# Side chains at the interface of a minibinder and a bacterial TIR protein

The target was a bacterial TIR domain-containing protein, and the sequence used may represent just one domain of it. Its binding site was a largely helical surface, with hydrophobic side chains lying among polar and charged ones.

Target sequence: MIESYRIFFSHGGEDTYIVTNFLQPRIEATGAFVFVDDGQIEYGDDFQGRILEELRGCKELLVLLTMSSLNRPWVFAEIGAALIQNKRIVAIRYGPTESQLQELGILSLLGTTRLLRMEDFDVYLGQLGSRI

Starting minibinder, 67 residues: MTEEQRRRYAEVLAGLRRIIEIWFRRDPDRGEVLAAMLETYLALAQELDGGFRSRLKALIKKYRRSA

In silico complex, binder last:
């Protein structure tokens, strides 16, 4: 791979175990580079600067929509940033119903962005592999 | 700014305003976070026309003052 395919992975703080132990390694096995933003960067870091740089440089935003991430408004900022830059967005739904996402306005924000269920993760990996 | 870019920014801004209004109604103390979200958009958009920039700045000011 001559150029790294960078993924900005947005998720809620309570989702860290699932992301770091099960999802991230499988995404990285495709050859993609994954930047994970769970809001746990240590106090004193230039967190906004790093987030901005990674959002500028990513090919794709992957967002895990859970009750945890829906309580993190910064997730919506990251989605909006990807949208205005015309980046690919993939949303994986795990926990919240589509009705709950609609009530929060997230389905309207995502528009035609594909919304996958967690059980569709293998489909995501297959599609990602053909994009790299 | 192209016509396609203008349409995209308008759609994103409208969607974000809806979400921001929902979050603000649930927790008015989130104004500063919501303003930071809008500042991120201002920093990432390479070419905004003055009308979009002005609307973003007005929204940023609105939500910072609400906190």
């Amino acid at each position: 791979m001559i150029e790294s395919y960078r993924i900005f992975f947005s998720h809620g703080g309570e989702d860290t175990y699932i992301v770091t132990n099960f999802l991230q390694p499988r995404i990285e096995a495709t050859g993609a580079f994954v930047f994970v933003d769970d809001g746990q960067i240590e106090y004193g870091d230039d967190f906004q600067g790093r987030i901005l740089e990674e959002l500028r440089g990513c090919k794709e935003l992957l967002v895990l929509l859970t009750m945890s991430s829906l309580n993190r408004p910064w997730v919506f900022a990251e989605i909006g940033a990807a949208l205005i830059q015309n980046k690919r967005i993939v949303a994986i739904r795990y926990g919240p119903t589509e009705s709950q996402l609609q009530e929060l306005g997230i389905l309207s924000l995502l528009g035609t962005t594909r919304l996958l269920r967690m059980e569709d993760f293998d489909v995501y990996l297959g599609q990602l592999g053909s994009r790299i | 700014m192209t016509e396609e870019q203008r349409r995209r920014y308008a759609e994103v801004l409208a969607g974000l305003r809806r979400i921001i209004e929902i979050w603000f109604r649930r927790d008015p103390d989130r104004g500063e976070v919501l303003a930071a979200m809008l500042e991120t958009y201002l920093a990432l958009a390479q070419e905004l026309d003055g009308g979009f920039r002005s609307r973003l700045k007005a929204l940023i000011k609105k939500y910072r003052r609400s906190a």

All structures and effects described here were predicted, and none rests on a measurement.

At the start, the binder's first helix ran from target Ile84 and Asn86 past Leu109 to Phe76 and Leu70. Its second helix lay against target Trp74, Ala77, Ala81 and Leu52. Each mutant was made from the best design so far and compared with it, and substitutions were carried forward only where stated.

## 1. Binder Thr40

Arginine in place of Thr40, in the binder's second helix, was predicted to strongly favor binding. Threonine had only grazed target Leu52, Leu55 and Trp74, whereas arginine packed against target Gln48, so its longer reach may have helped. Elsewhere, binder Arg30 gained a hydrogen bond to the backbone of target Asn71, although binder Tyr9 and Val12 left target Ile84. Arg40 was carried forward.

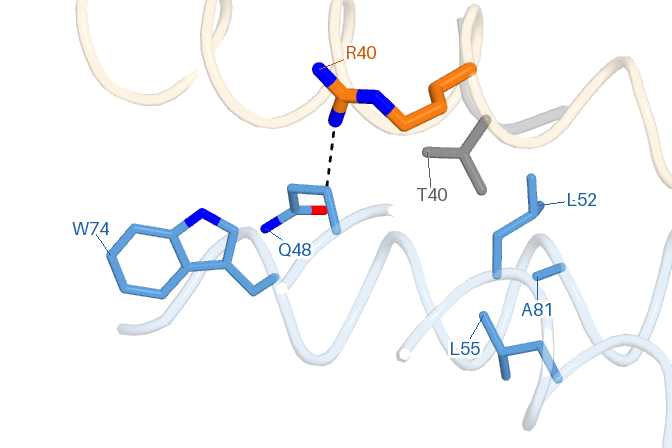
Arginine (new side chain, orange) in place of Thr40 (old, gray), with target Gln48, Leu52, Leu55, Trp74 and Ala81 in blue. Dashes in these pictures mark polar contacts in a single prediction; the text goes by what most predictions agree on, which may be fewer bonds.

## 2. Binder Tyr41

Valine in place of Tyr41 yielded a much looser predicted binder. In the best design so far, this second-helix tyrosine spanned target Ile51, Leu52, Leu55, Ala77, Glu78 and Ala81. Valine reached only Ala77, and was probably too short to cover the surface that the ring had buried.

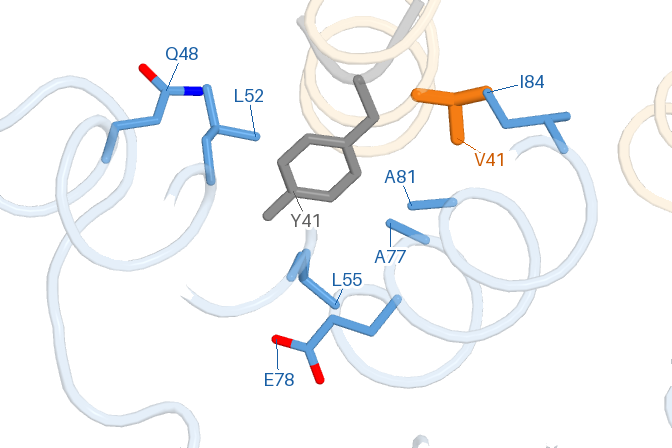
Valine in place of Tyr41, with target residues including Leu52, Leu55, Ala77 and Ala81.

## 3. Binder Trp23, Met37 and Tyr41

The predicted effect of tyrosine in place of Trp23, glutamine in place of Met37 and isoleucine in place of Tyr41 was severely detrimental. Tyr23, in the first helix, kept target Phe76 and hydrogen-bonded to the backbone of target Leu70, but gave up target Asn71, Arg72 and Pro73. Gln37 lost target Ala77, while Ile41 retained only target Ala77 and Ala81. Thinner packing may have outweighed the new hydrogen bond, though no single substitution could be blamed.

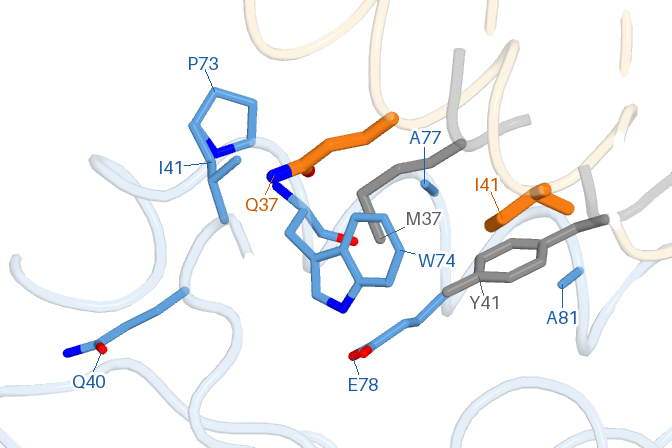
Isoleucine in place of Tyr41 and glutamine in place of Met37, with target residues including Trp74, Ala77 and Ala81.

## 4. Binder Leu16

Tyrosine in place of Leu16, on the binding face of the first helix, was predicted to strongly disfavor binding. It kept leucine's contact with target Leu109, added packing against target Gly80, and hydrogen-bonded to the target backbone at Phe76 and Gly80. These gains did not explain the result. Possibly the bulky, polar-tipped ring was costly to bury so close to the target helix.

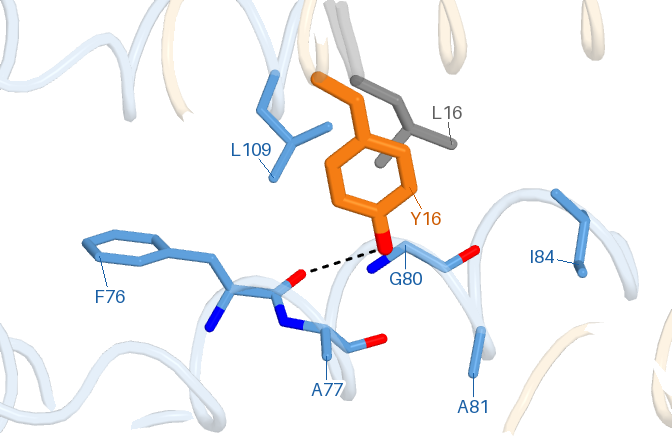
Tyrosine in place of Leu16, with target residues including Phe76, Gly80 and Leu109.

## 5. Binder Met37

Leucine in place of Met37, in the second helix, gave a binder expected to be far looser. Methionine had rested against target Trp74 and Ala77, but the mutant could not be placed reliably on the target, leaving its contacts unknown. Although both residues are hydrophobic, leucine is branched and less flexible, so shape may have been the difficulty.

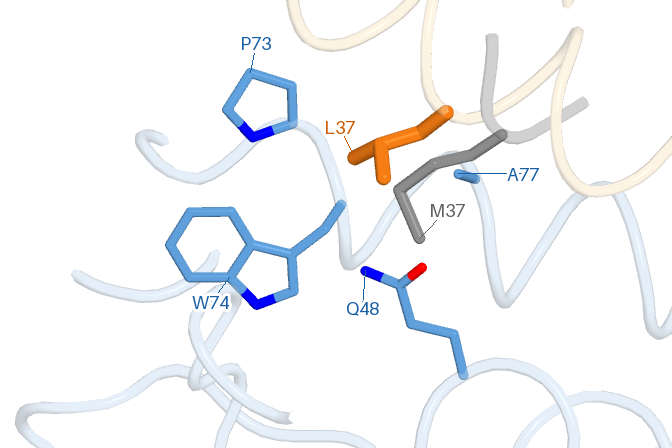
Leucine in place of Met37, with target Gln48, Pro73, Trp74 and Ala77.

## 6. Binder Val33, Leu34 and Arg40

The computed effect of leucine in place of Val33, glutamate in place of Leu34 and asparagine in place of Arg40 was highly detrimental. Along the second helix, Val33 had touched target Pro73, Leu34 target Phe76 and Ala77, and Arg40 target Gln48. No trustworthy bound arrangement emerged for the mutant. A charge facing hydrophobic surface and the loss of arginine's reach were both plausible causes.

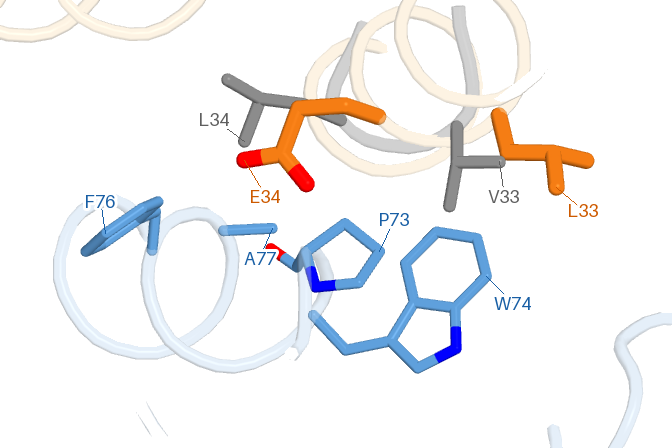
Glutamate in place of Leu34 and leucine in place of Val33, with target Pro73, Trp74, Phe76 and Ala77.

## 7. Binder Gly15

Serine in place of Gly15, within the first helix, had a roughly neutral influence on predicted binding. Glycine had only brushed target Leu109, and serine packed against it. There seemed to be room for a small side chain but little to gain from it, and Gly15 stayed.

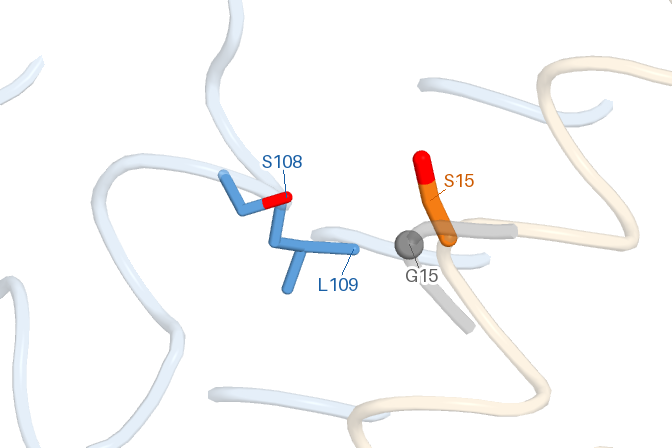
Serine in place of Gly15, with target Ser108 and Leu109.

## 8. Binder Ile19

Leucine in place of Ile19, also in the first helix, yielded a far looser binder in the prediction. Leucine kept target Phe76 and Leu109 but lost target Gly105, as did neighboring binder Arg18. Because leucine and isoleucine differ only in branching, the result suggested a close fit of shape against the backbone that this glycine left exposed.

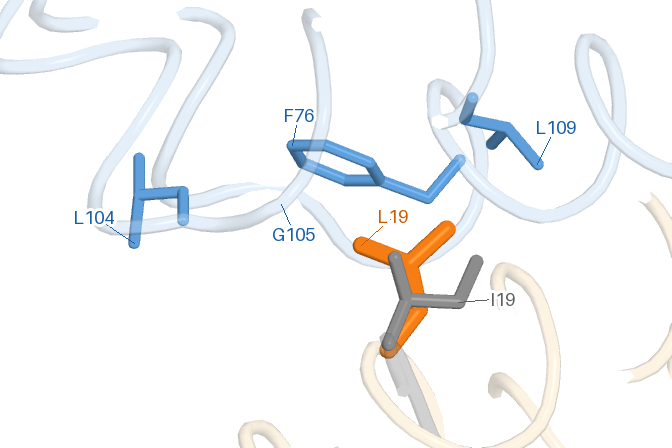
Leucine in place of Ile19, with target Phe76, Leu104, Gly105 and Leu109.

## 9. Binder Leu38, Leu44 and Lys57

The effect of valine in place of Leu38, glutamate in place of Leu44 and arginine in place of Lys57 on modelled binding was strongly detrimental. Binder position 38 still touched target Ala77, and position 57, in the third helix, made no lasting contact before or after. Leu44, in the second helix, had met target Leu52, Leu55, Arg56 and Gln85, whereas glutamate kept only Leu52. A carboxylate beside leucines was a likely liability, although it was not tested alone.

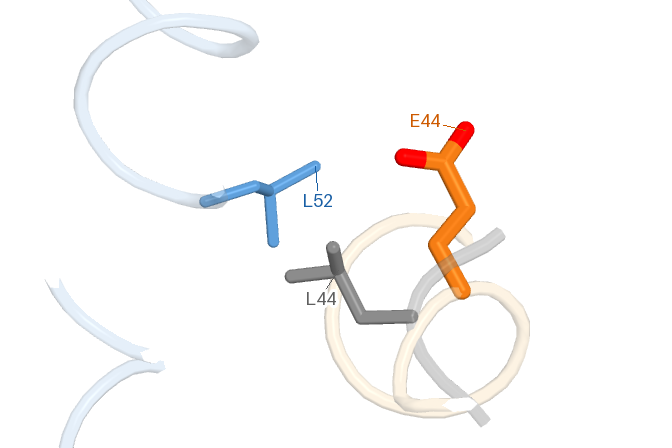
Glutamate in place of Leu44, with target Leu52 and the old binder laid onto the new pose.

## 10. Binder Met37, Tyr41 and Leu48

Tryptophan in place of Met37, methionine in place of Tyr41 and glutamate in place of Leu48 together had an essentially neutral influence on predicted binding. Met41 covered only target Ala77 and Ala81, but Trp37 kept target Trp74 and reached target Gln48 and Ile51. Binder position 48, in a loop, had no steady partner either way. The new ring may have compensated for the one removed a helical turn away. None of these substitutions was kept.

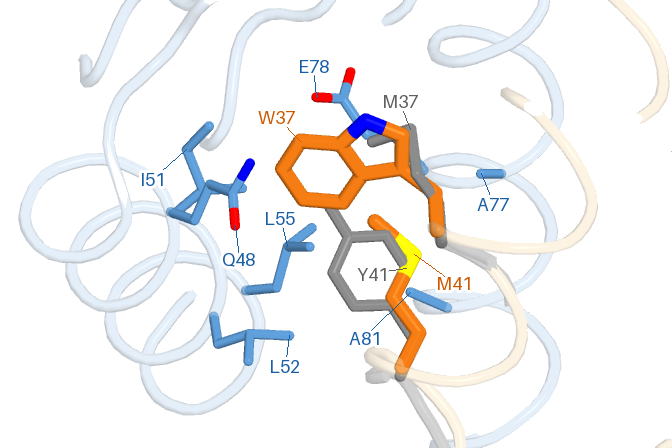
Methionine in place of Tyr41 and tryptophan in place of Met37, with target residues including Gln48, Ile51, Ala77 and Ala81.

## 11. Binder Tyr9, Trp23 and Val33

Histidine in place of Tyr9, phenylalanine in place of Trp23 and glutamate in place of Val33 yielded a tighter predicted binder. His9, early in the first helix, met target Ile84, where tyrosine had no longer held a contact. Phe23 kept target Phe76 and exchanged target Asn71, Arg72 and Pro73 for Leu70 and Leu104, plausibly better company for a nonpolar ring. Glu33 touched target Pro73, as valine had.

The binder also shifted on the target, so the credit belonged to the combination. In the new arrangement, binder Arg40 formed salt bridges with target Asp37 and Glu78. This mutant became the best design so far, and all three substitutions were carried forward.

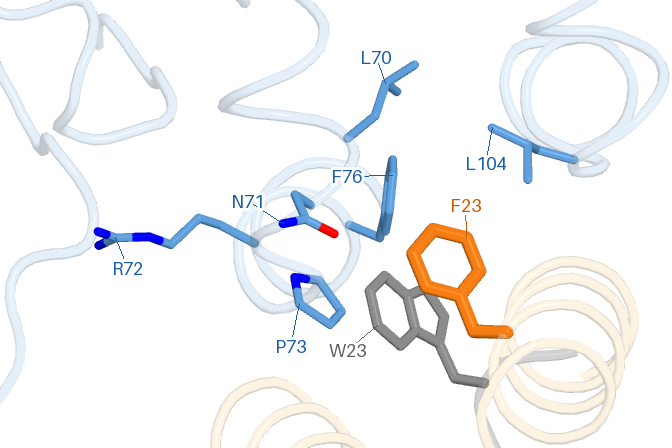
Phenylalanine in place of Trp23, with target Leu70, Asn71, Arg72, Pro73, Phe76 and Leu104.

## 12. Binder His9, Val12 and Leu44

The predicted effect of phenylalanine in place of His9, alanine in place of Val12 and glutamate in place of Leu44 was very unfavorable. Phe9 lost target Ile84 and only skimmed Leu83, while Ala12 kept target Leu83 but lost Gly80 and Ile84. Glu44 held target Leu52 but gave up Leu55, Glu78 and Ala81, and the binder moved. Reduced hydrophobic packing on both helices probably contributed.

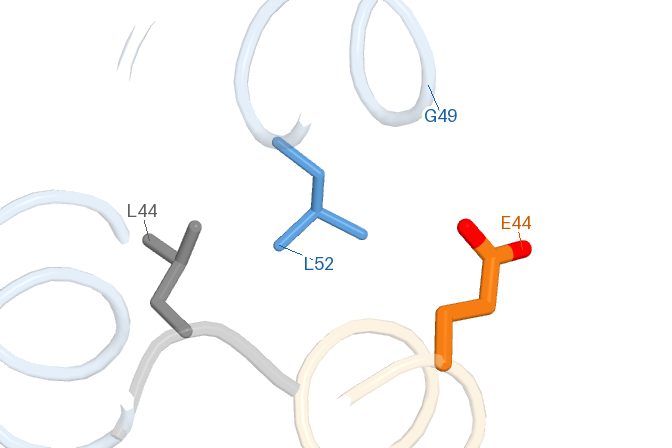
Glutamate in place of Leu44, with target Gly49 and Leu52 and the old binder laid onto the new pose.

## 13. Binder Tyr41

Leucine in place of Tyr41, within the binding region, was computed to strongly disfavor binding. Tyrosine now lay across target Ala77, Gly80 and Ala81, whereas leucine touched Ala81 and Ile84. Alanine and glycine leave a shallow patch on a helix, which a flat ring presumably covered better than a branched aliphatic side chain did.

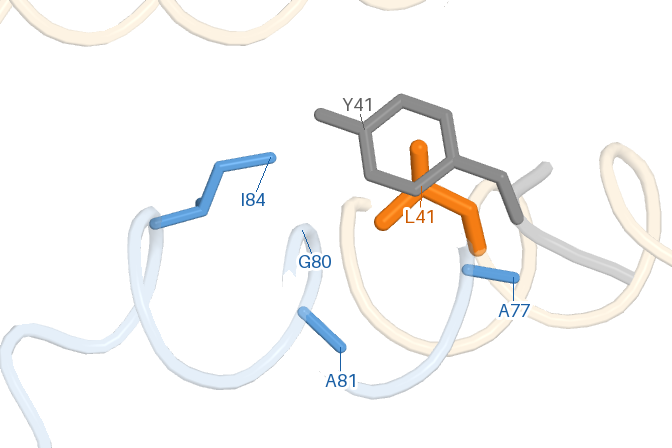
Leucine in place of Tyr41, with target Ala77, Gly80, Ala81 and Ile84.

## 14. Binder His9, Arg30 and Glu47

Glutamate in place of His9, lysine in place of Arg30 and alanine in place of Glu47 produced a much looser modelled binder. Glu9 still touched target Ile84, but brought a charge to that nonpolar side chain. In the binder's loops, Lys30 lost arginine's hydrogen bond to the backbone of target Asn71, and Ala47 lost glutamate's packing against target Ile84 and Gln85. Any of these could have mattered, and keeping the charge at position 30 did not preserve its interaction.

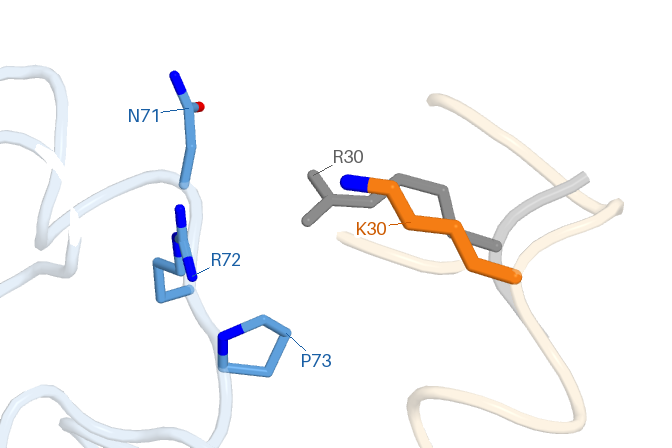
Lysine in place of Arg30, with target Asn71, Arg72 and Pro73.

## 15. Binder Leu44

The effect of alanine in place of Leu44 on predicted binding was detrimental. Leucine's packing against target Leu52, Leu55, Glu78 and Ala81 disappeared, while the alanine's backbone formed a hydrogen bond to target Gln85. As no charge was introduced, this single substitution suggested that hydrophobic bulk itself mattered here, consistent with both mutants that carried Glu44.

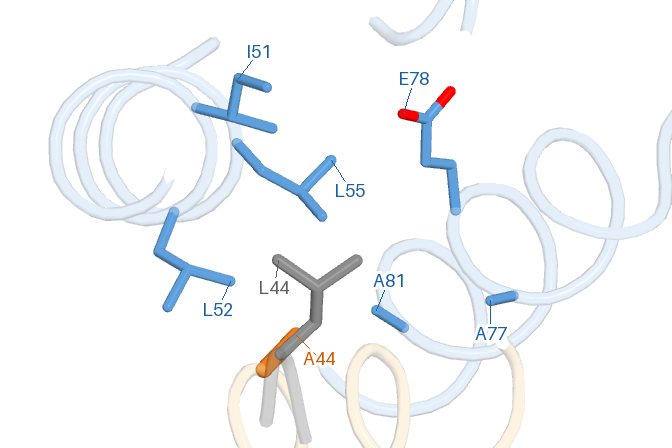
Alanine in place of Leu44, with target residues including Leu52, Leu55, Glu78 and Ala81.

## 16. Binder Leu16, Phe23 and Tyr41

Arginine in place of Leu16, serine in place of Phe23 and glutamate in place of Tyr41, all within the binding region, were predicted to disfavor binding heavily. Leu16 had covered target Phe76 and Leu109, Phe23 target Leu70, Phe76 and Leu104, and Tyr41 the shallow patch around target Gly80. How the mutant would sit on the target remained uncertain. Charged and polar groups probably suited this nonpolar surface poorly, since burying them means stripping away their water.

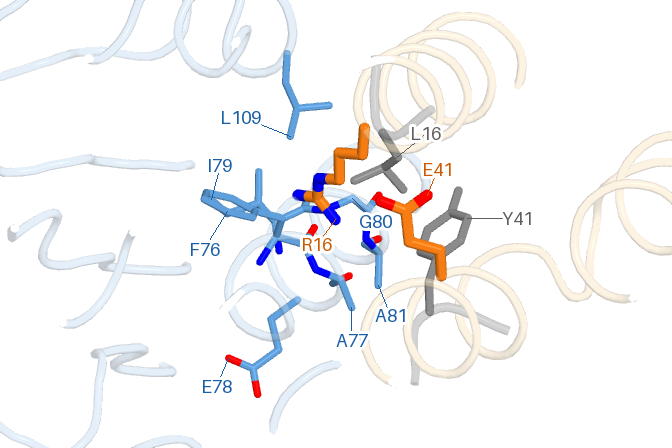
Arginine in place of Leu16 and glutamate in place of Tyr41, laid onto the earlier design's pose, with target residues including Phe76, Gly80 and Leu109.

## 17. Binder Ile22, Arg40 and Tyr41

Valine in place of Ile22, lysine in place of Arg40 and phenylalanine in place of Tyr41 yielded a binder predicted to be about equivalent to the best design so far. Val22, in the first helix, kept target Leu104, and Lys40 preserved the salt bridges to target Asp37 and Glu78. Phe41 covered tyrosine's patch and added target Ile84. In this combination, tyrosine's hydroxyl appeared dispensable and either positive side chain seemed to serve. The substitutions were not carried forward.

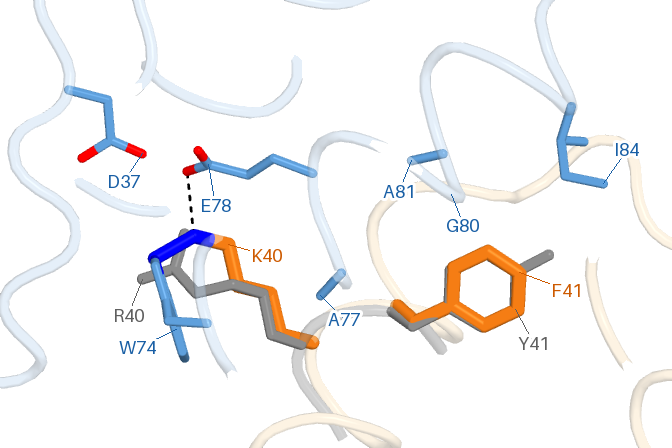
Lysine in place of Arg40 and phenylalanine in place of Tyr41, with target residues including Asp37, Glu78, Gly80 and Ile84.

## 18. Binder Gly15, Arg18 and Arg40

The computed effect of tyrosine in place of Gly15, asparagine in place of Arg18 and valine in place of Arg40 was strongly detrimental. Tyr15 packed against target Phe76, Gly80, Ile106 and Leu109 and hydrogen-bonded to the Phe76 backbone, but binder Leu16 lost its hold on target Phe76 and Leu109. Asn18 lacked arginine's hydrogen bond to target Ser108, and Val40 kept only target Trp74, without salt bridges. Crowding on the first helix and lost polar pairing may both have contributed.

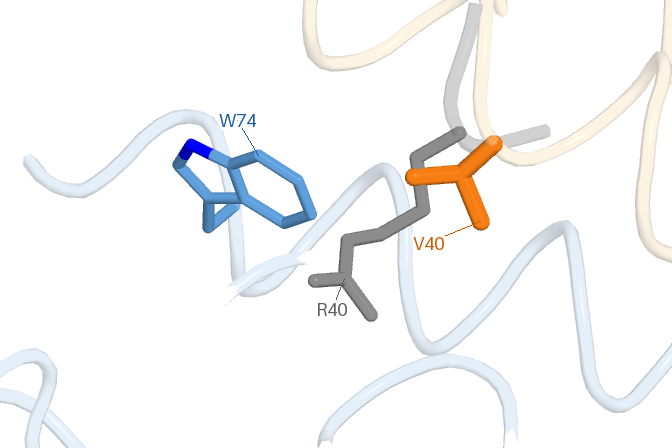
Valine in place of Arg40, with target Trp74 and the old binder laid onto the new pose.

## The final design

The best design overall was mutant 11, which was predicted to bind far better than the start. It carried histidine in place of Tyr9, phenylalanine in place of Trp23, glutamate in place of Val33 and arginine in place of Thr40, and its interface was modelled with confidence.

Final sequence: MTEEQRRRHAEVLAGLRRIIEIFFRRDPDRGEELAAMLERYLALAQELDGGFRSRLKALIKKYRRSA

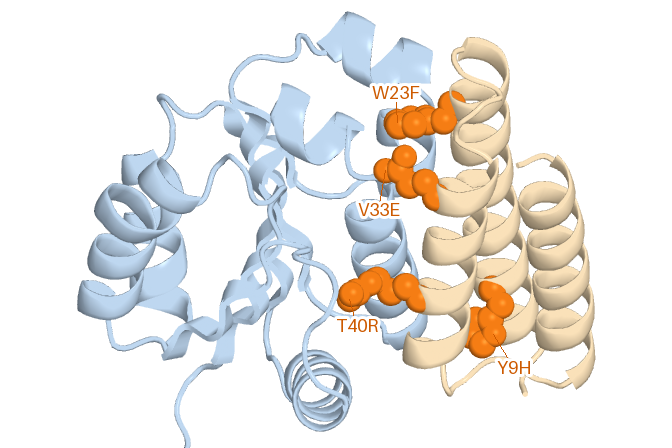
The whole final complex, with the target pale blue, the binder pale orange and the side chains that differ from the start as orange spheres.

## What this target wanted from a binder

The predictions favored closely fitted hydrophobic side chains on two binder helices. On the first, Leu16 and Ile19 suited target Phe76 and Leu109. Phe23 near target Leu70 and Leu104, and His9 beside target Ile84, were supported only jointly with Glu33.

On the second helix, the predictions favored a long, positive side chain at position 40, within reach of target Asp37 and Glu78, and a bulky hydrophobic one at 44, against target Leu52 and Leu55. They also favored methionine at 37, beside target Trp74, and an aromatic ring at 41, over target Ala77, Gly80 and Ala81. Methionine at 41 was tolerated in a mutant that also had tryptophan at 37.

The clearest binder substitutions to avoid were tyrosine at 16, leucine at 19 or 37, valine or leucine at 41, and alanine at 44. Combined mutants argued more tentatively against charges at 16, 34, 41 and 44, and against giving up the contacts of Val12, Arg18, Arg30 and Glu47. Throughout, neither chemical similarity nor an added hydrogen bond guaranteed that predicted binding would be preserved.